# Shaping a minibinder for ribosomal protein uL24

A tryptophan on one of the target's helices offers its broad ring to an approaching binder, in a site that mixes nonpolar side chains with arginines and lysines. The target is large ribosomal subunit protein uL24 from Candidatus Marsarchaeota, and the binder is a helical miniprotein of 84 residues.

Target sequence: MVLSAKPSKQRKALYNLPWHKAIKLMSAPLSKELRQRFSVKSIPVRVNDSVKIVSGGYKGRSGKVVRVDVKRRLVFIEGITEMSQKGKTKLVGIHVSNIMITKLDLSDKYRRQILERKGVSAEIIQKEIEEAEKAESQSKSTTTQSQSKEQTEIEKEVHG

Starting binder: QMSIYEAMNRMLNSPPRSDRFLYIAELDDPEEQVRAIEALYRDLDSEEDRRTVEIFIDQYLRDMFGEDSEEGRRYRRRFRRLMQ

Modelled complex:
């Protein structure tokens, strides 16, 4: 690959990043627990990751990412809203430099492959998947036991 | 015309496809990246999504090979066959 084939492209790097580099600017640091588990410092944020706001006006708030904006390097987090001019709530854009990833969704194989390329062993990834599946099964089993007694009341409240 | 940032937002805001797109961005080898993008293109169901990927390919080839390189022309020709 020859970067010098287009000198004007090099001058544009600050204003018009190639898309694969612009995406990497959407990276946020992993929590201390995740860093210890995976030995990875950061990963590009994606929809359905759980994040915590670590600076700015919404510091201390947490939630699941529901949308991203690459140009402005913003994420939009479930439950973090403000009143719009028309009186409806809207999601607030939080800059990626102000967040930390606290939980990863590893259900997709490509997400797992990203971690493998960052040096995470397949064994660690597989253990995390198995623990997530076991926790889901235990919650389902527990819900079934509890649900058989509370099913009538919960169905009214949850669906209402 | 859709901008490259609008195209990126469209792709990244569409899980689980967003993970595939993020994975492609992590690849280092141009041939590997092009093959991964071609495979993504084949798997898309809508013309709007296909046009989004066409924007990524066009910018990628310009950034990596320039407008006049023989490698860039080979990849552009290969991608045109895919679009047919």
């Amino acid at each position: 690959m020859v970067l010098s084939a287009k000198p004007s492209k090099q001058r544009k790097a600050l204003y018009n990043l190639p898309w694969h580099k612009a995406i990497k600017l959407m990276s946020a640091p992993l929590s201390k627990e995740l860093r210890q588990r995976f030995s990875v410092k950061s990963i590009p944020v994606r929809v359905n990751d759980s994040v915590k706001i670590v600076s700015g006006g919404y510091k201390g708030r947490s939630g699941k990412v529901v949308r991203v904006d690459v140009k402005r390097r913003l994420v939009f987090i479930e439950g973090i809203t403000e009143m719009s001019q028309k009186g409806k709530t809207k999601l607030v854009g939080i800059h990626v430099s102000n967040i930390m990833i606290t939980k990863l969704d590893l259900s997709d194989k490509y997400r797992r492959q990203i971690l493998e390329r960052k040096g995470v062993s397949a064994e660690i990834i597989q253990k995390e998947i198995e623990e997530a599946e076991k926790a889901e099964s235990q919650s389902k089993s527990t819900t079934t036991q509890s649900q058989s007694k509370e099913q009538t009341e919960i169905e009214k409240e949850v669906h209402g | 015309q859709m901008s490259i940032y609008e195209a990126m937002n469209r792709m990244l805001n569409s899980p689980p496809r967003s993970d595939r797109f993020l994975y492609i961005a992590e690849l280092d080898d141009p041939e590997e990246q092009v093959r991964a993008i071609e495979a993504l293109y084949r798997d898309l169901d809508s013309e709007e999504d296909r046009r989004t990927v066409e924007i990524f390919i066009d910018q990628y080839l310009r950034d990596m090979f320039g407008e006049d390189s023989e490698e860039g022309r080979r990849y552009r020709r290969r991608f045109r066959r895919l679009m047919q």

That tryptophan is the target's W19, approached by binder helices 1, 2 and 4. Helix 1 also runs along target residues R67 to K71, while helix 2 reaches the target's R46 and the helix bearing Y110 and R117. All structures and outcomes here are computed predictions, and experiments might show otherwise.

Each variant adds mutations to the template, the best binder so far, and is compared with it.

## Variant 1: F21Y, L27V, E67P

What happens when an interface ring gains a hydroxyl and two loop residues change?

Result: The variant is a poorer predicted binder, so the template stays. Binder F21 rests against the target's W19 and I23, whereas Y21 only grazes them, and the shorter V27 nearly loses target R117. A polar hydroxyl may suit that nonpolar patch badly, though the loop mutations could also contribute. Binder position 67 has no lasting contact either way.

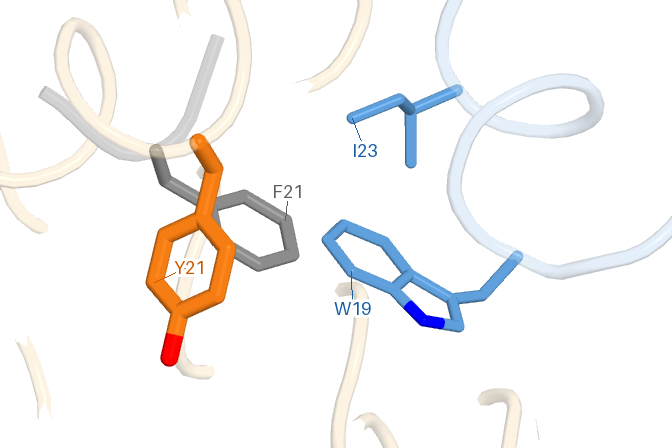
F21Y beside target W19 and I23, with the old side chain gray, the new one orange and target residues blue. The close-ups each come from a single predicted structure, whose polar contacts are dashed; the text counts only contacts that most of the models share.

## Variant 2: Y5R, Y23Q, E32H

How does the binder fare with arginine and glutamine replacing two tyrosines, and histidine replacing a glutamate?

Result: It is a far poorer predicted binder and is discarded. In the template, Y5 lies against target V70 and K71, Y23 covers target Y110, Q113, I114 and R117, and E32 just brushes R117. The variant cannot be placed reliably on the target. Losing two broad aromatic surfaces is a plausible cause.

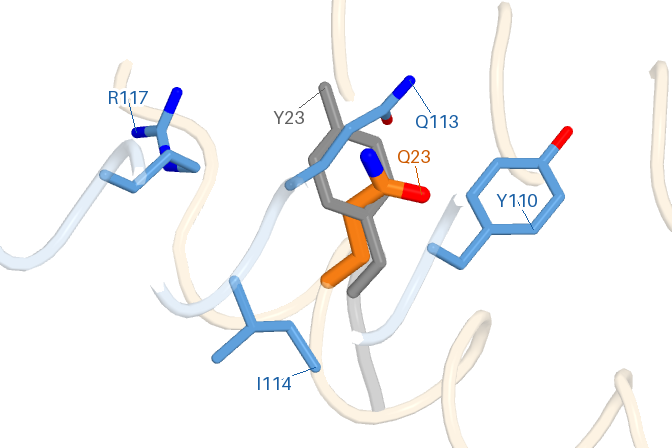
Y23Q, laid onto the template's pose, with target Y110, Q113, I114 and R117.

## Variant 3: S18R, D19S

What follows from adding a positive charge to helix 2 and removing a negative one?

Result: The pair makes a poorer predicted binder and is not kept. Binder D19 forms a salt bridge with target R46 but sits near the similarly charged target D108. S19 hydrogen-bonds to both. The new R18 meets target V47, which binder P15 releases, and brings its positive charge close to target R46. That repulsion may explain the loss.

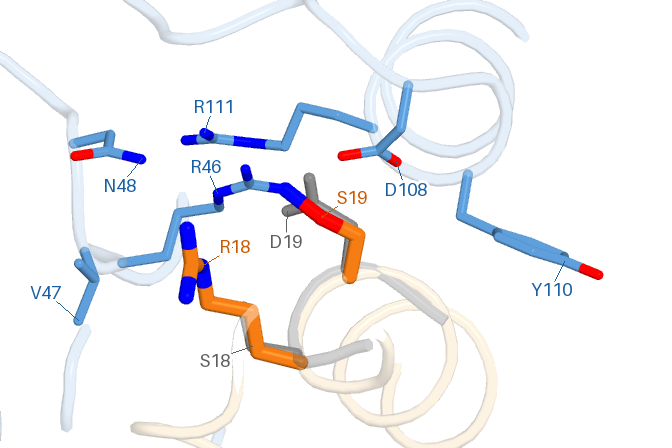
D19S and S18R among target R46, V47, N48, D108, Y110 and R111.

## Variant 4: F21I, E26M, D28P

What if a ring becomes isoleucine and two acidic residues turn nonpolar?

Result: Predicted binding is about the same, and the template stands. The binder shifts, with I21 only skimming target W19 and I23, and P28 giving up the salt bridge to target R117. M26, however, lies along target I114, R117 and K118. Long basic side chains have nonpolar stems, so this packing may offset the losses.

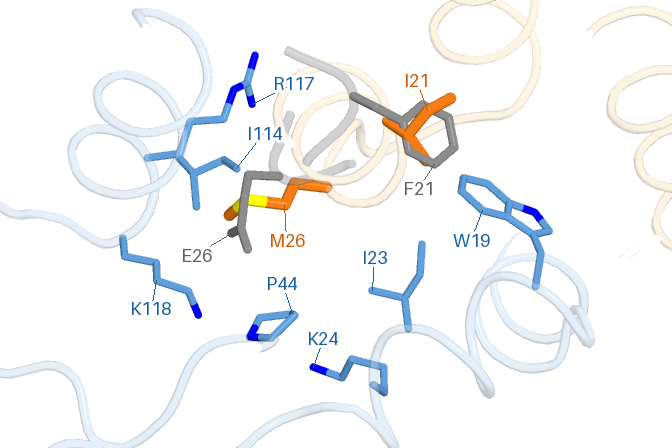
E26M and F21I with target W19, I23, K24, P44, I114, R117 and K118.

## Variant 5: N9Y, L27D

What comes of a ring in helix 1 and an acid in the loop after helix 2?

Result: This is a much poorer predicted binder, and both mutations are dropped. Template N9 touches target D69 and hydrogen-bonds to the backbone of target V70, while L27 leans on target R117. No dependable arrangement emerges for the variant. Tyrosine may be too bulky to reproduce the backbone bond, but its effect cannot be separated from that of L27D.

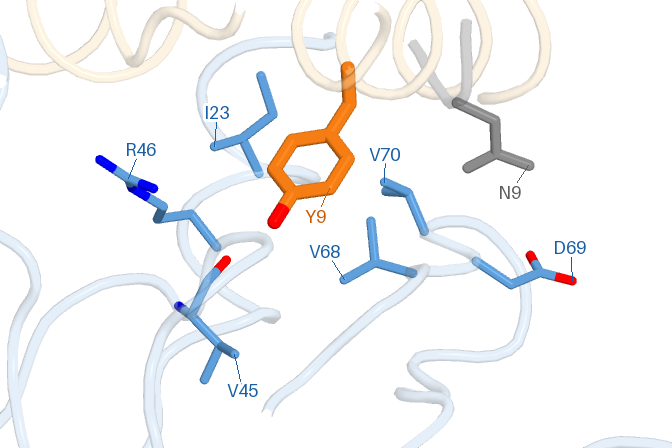
N9Y, laid onto the template's pose, near target I23, V45, R46, V68, D69 and V70.

## Variant 6: D28N, R62Q

Does it matter if two charged residues become neutral amides?

Result: The variant is neither a better nor a poorer predicted binder, so nothing carries forward. Binder N28 trades the salt bridge with target R117 for glancing contact with it and with target K24. Binder position 62 stays off the interface. As in variant 4, this salt bridge appears dispensable.

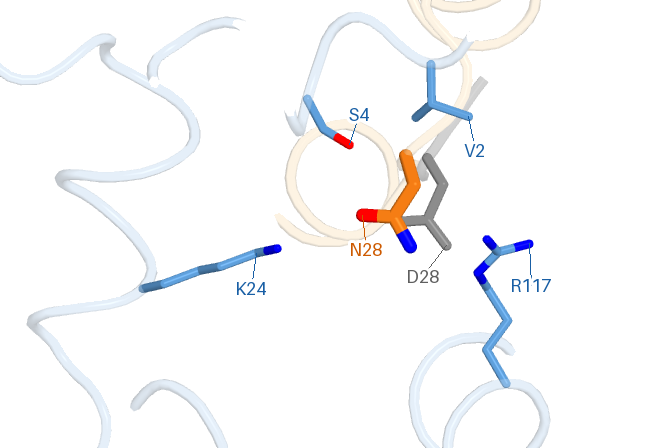
D28N with target V2, S4, K24 and R117.

## Variant 7: L22M, E26W

How does helix 2 respond to a methionine and a tryptophan?

Result: An equivalent predicted binder emerges, leaving the template in place. Binder M22 sits against target R46 just as leucine does. W26 keeps target I114, loses the backbone hydrogen bond with R117, and spreads onto the target's K24, P44 and K118. There seems to be room for bulk here, but filling it brings no net gain in this pair.

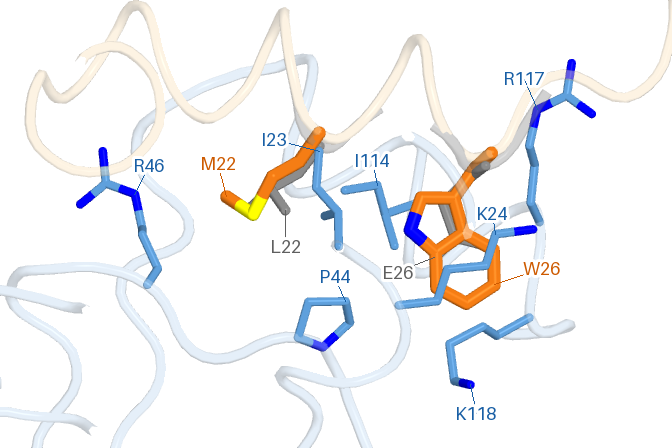
E26W and L22M with target I23, K24, P44, R46, I114, R117 and K118.

## Variant 8: L27I, G66S, E67T

What do three mutations confined to loops do?

Result: They leave predicted binding essentially unchanged and are not adopted. Binder I27 has only a faint contact with target R117, where leucine packs, and S66 and T67 make no steady contact. Elsewhere, binder Q59 bonds to the backbone of target W19, and binder M64 meets target H20. Either the packing at position 27 matters little or these gains compensate.

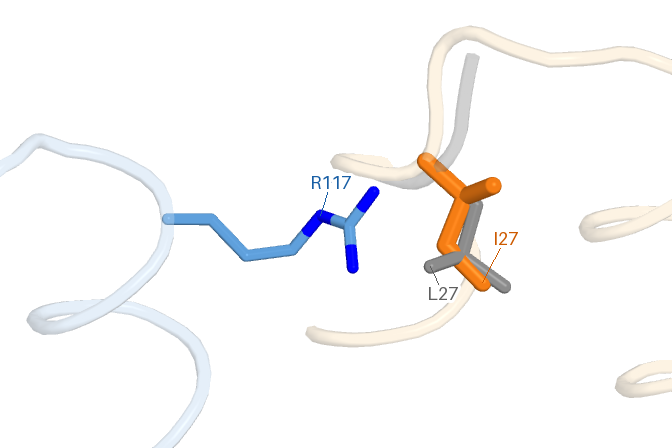
L27I beside target R117.

## Variant 9: P15N, D19E, E26Q

What if one acid grows longer while another acid and a proline become amides?

Result: A poorer predicted binder comes out, and the template is retained. Binder E19 keeps the salt bridge to target R46 and adds one to R111. Yet N15 leaves target V47, Q26 loses the backbone bond with target R117, and the whole binder shifts. An extra salt bridge does not guarantee a better design.

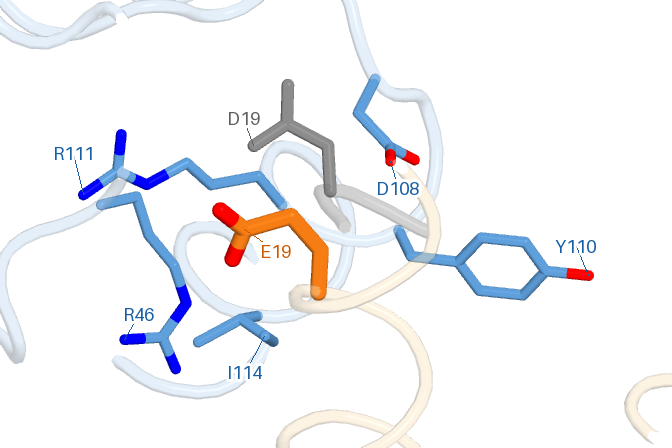
D19E with target R46, D108, Y110, R111 and I114.

## Variant 10: P15T, L22F, Y23N

What is the effect of moving an aromatic ring from position 23 to 22, with threonine at 15?

Result: The variant is a far poorer predicted binder and is set aside. Binder F22 adds contacts with target I23 and P44, while T15 scarcely reaches target V47. N23 still touches target Y110 and I114, but replaces tyrosine's packing on Q113 and R117 with hydrogen bonds. Together with variant 2, this suggests that the ring at 23 matters, though neither variant isolates it.

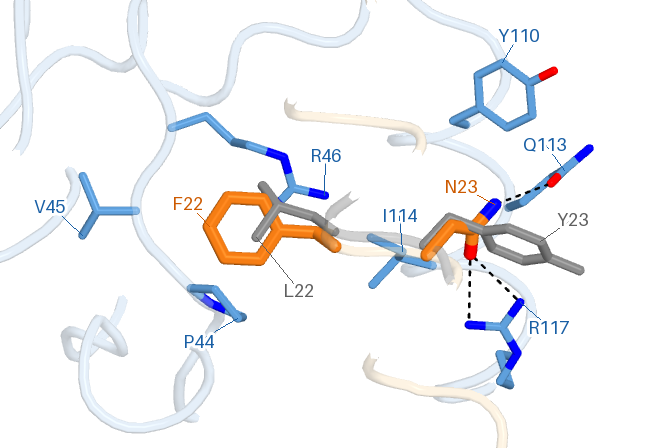
Y23N and L22F with target P44, V45, R46, Y110, Q113, I114 and R117.

## Variant 11: D19S, G66E

How does serine at 19 fare when its partner is a loop glutamate?

Result: This is a better predicted binder, and it becomes the template. S19 gives up the salt bridge and hydrogen-bonds to target R46 and D108, while binder S18 also bonds to R46. Position 66 merely grazes the target, at K6 before and S8 after. Serine plausibly relieves repulsion from target D108, a benefit that R18 may mask in variant 3, although G66E could share the credit.

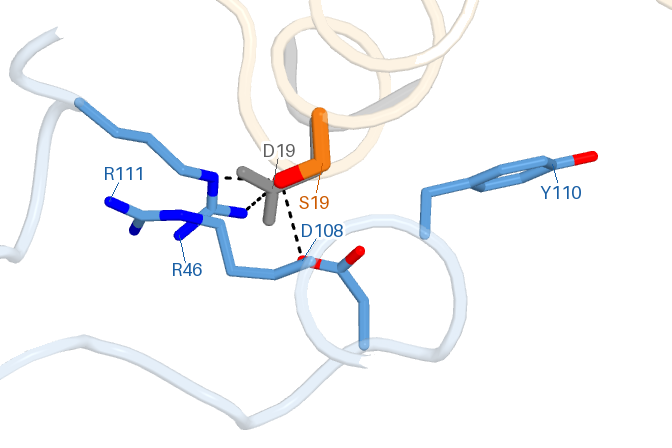
D19S with target R46, D108, Y110 and R111.

## Variant 12: N13D, E26D

What happens with a new aspartate in each of the first two helices?

Result: The pair yields a much poorer predicted binder and is dropped. Binder N13 lies against target R67 and V68 and hydrogen-bonds to the V68 backbone, whereas D13 only brushes target V47. D26 abandons target I114 and K118 for a salt bridge and a backbone bond with R117. Aspartate lacks asparagine's hydrogen-bond donor, which may explain the loss, as may the shorter reach at 26.

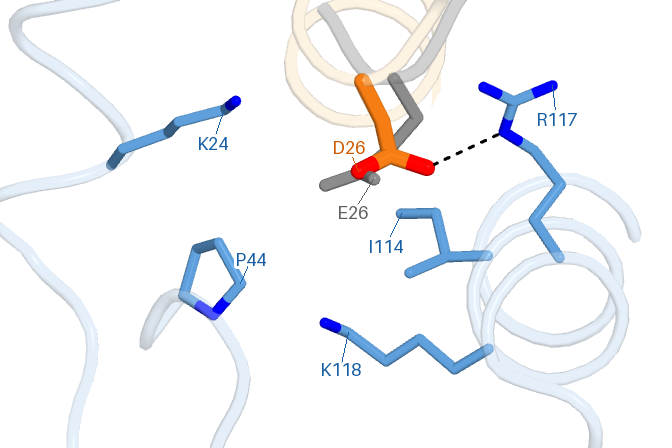
E26D with target K24, P44, I114, R117 and K118.

## Variant 13: F21V, I24V, Y60F

What does trimming three side chains around the target's tryptophan do?

Result: It gives a comparable predicted binder, so the template is unchanged. Binder V21 keeps target W19 but loses target I23. V24 settles against W19 as F60 draws away from it. The nonpolar residues around this ring seem able to trade contacts among themselves.

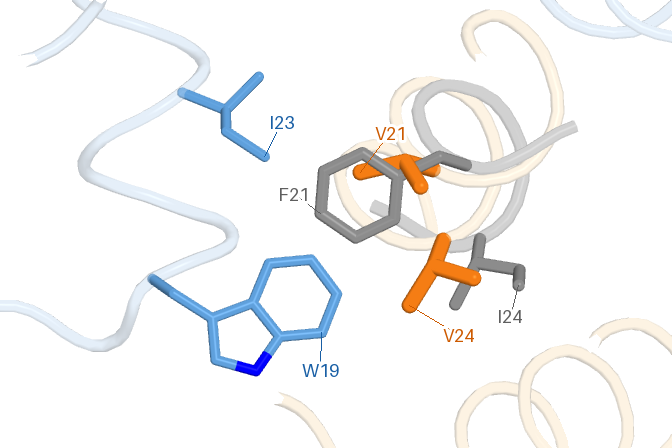
F21V and I24V beside target W19 and I23.

## Variant 14: I4L, E54R, I55A

What follows when an isoleucine in helix 1 becomes leucine, alongside a charge reversal and an alanine in helix 4?

Result: The variant is a better predicted binder, and all three mutations enter the template. I4 has no steady contact in the outgoing template, but L4 rests on target P18 and W19. Binder positions 54 and 55 remain off the interface. Leucine branches farther from the backbone and may fit better, though the other mutations could act indirectly. Binder D28 also regains its salt bridge to target R117, and P30 reaches target L14.

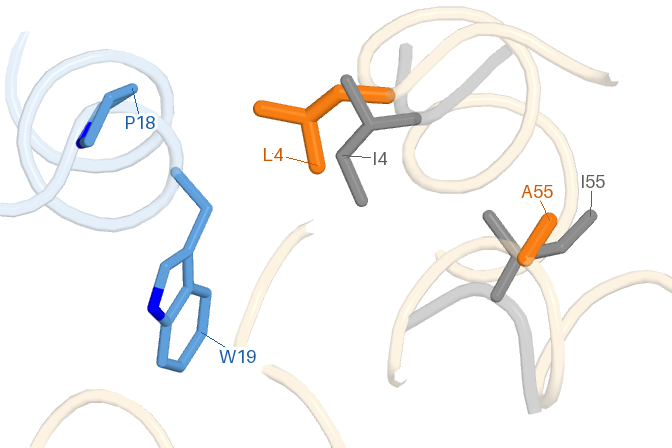
I4L and I55A with target P18 and W19.

## Variant 15: E32V, F56I

How do branched nonpolar residues compare with a glutamate and a phenylalanine?

Result: They make a far poorer predicted binder and are not kept. Binder I56 still contacts target W19, and V32 loses only a faint touch on target R117, so the local contacts do not explain so large a drop. The cause may be indirect: binder N9 loses its hydrogen bond to target D69, E26 leaves target I114, and Q33 leaves target W19.

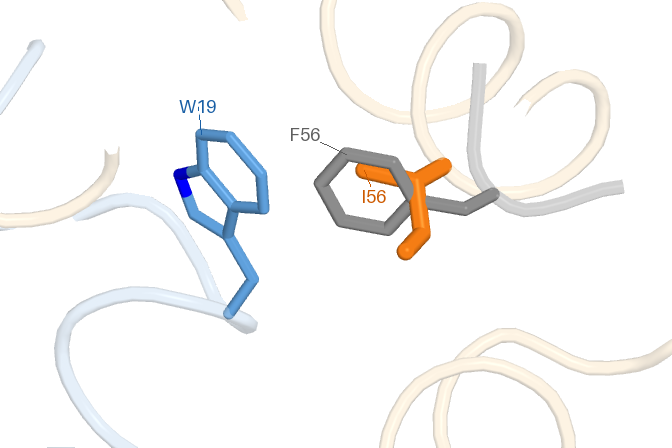
F56I beside target W19.

## The final design

The best design is variant 14, a far better predicted binder than the start. It carries I4L, D19S, E54R, I55A and G66E.

Final binder: QMSLYEAMNRMLNSPPRSSRFLYIAELDDPEEQVRAIEALYRDLDSEEDRRTVRAFIDQYLRDMFEEDSEEGRRYRRRFRRLMQ

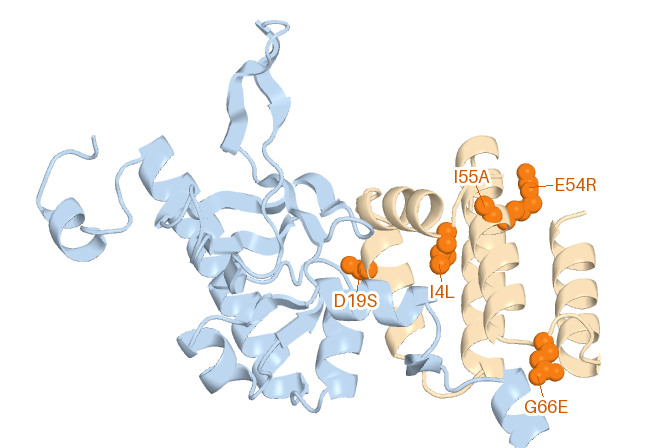
The final complex, with the target pale blue, the binder pale orange and side chains that differ from the start as orange spheres.

## What this target wants

Because the mutations come in groups, preferences at single positions are inferences. The predictions favor a nonpolar collar around target W19, supplied by binder L4, M8, F21, A25, F56 and Y60. Position 21 accepts smaller nonpolar residues, while the variants carrying Y21 or I56 fare worse.

Along the target's R67 to K71 stretch, they favor binder Y5 for packing and asparagines at 9 and 13 for hydrogen bonds to the target backbone. On helix 2, they favor tyrosine at 23 across the target's Y110 helix, and a small, neutral serine at 19 between target R46 and D108. Binder position 26 accepts several long side chains that reach target I114, and the charge at 28 appears optional.

The changes to avoid, by these predictions, are a positive charge at binder position 18, a bulky ring at 9, an acid at 13, and nonaromatic polar replacements for the tyrosines at 5 and 23.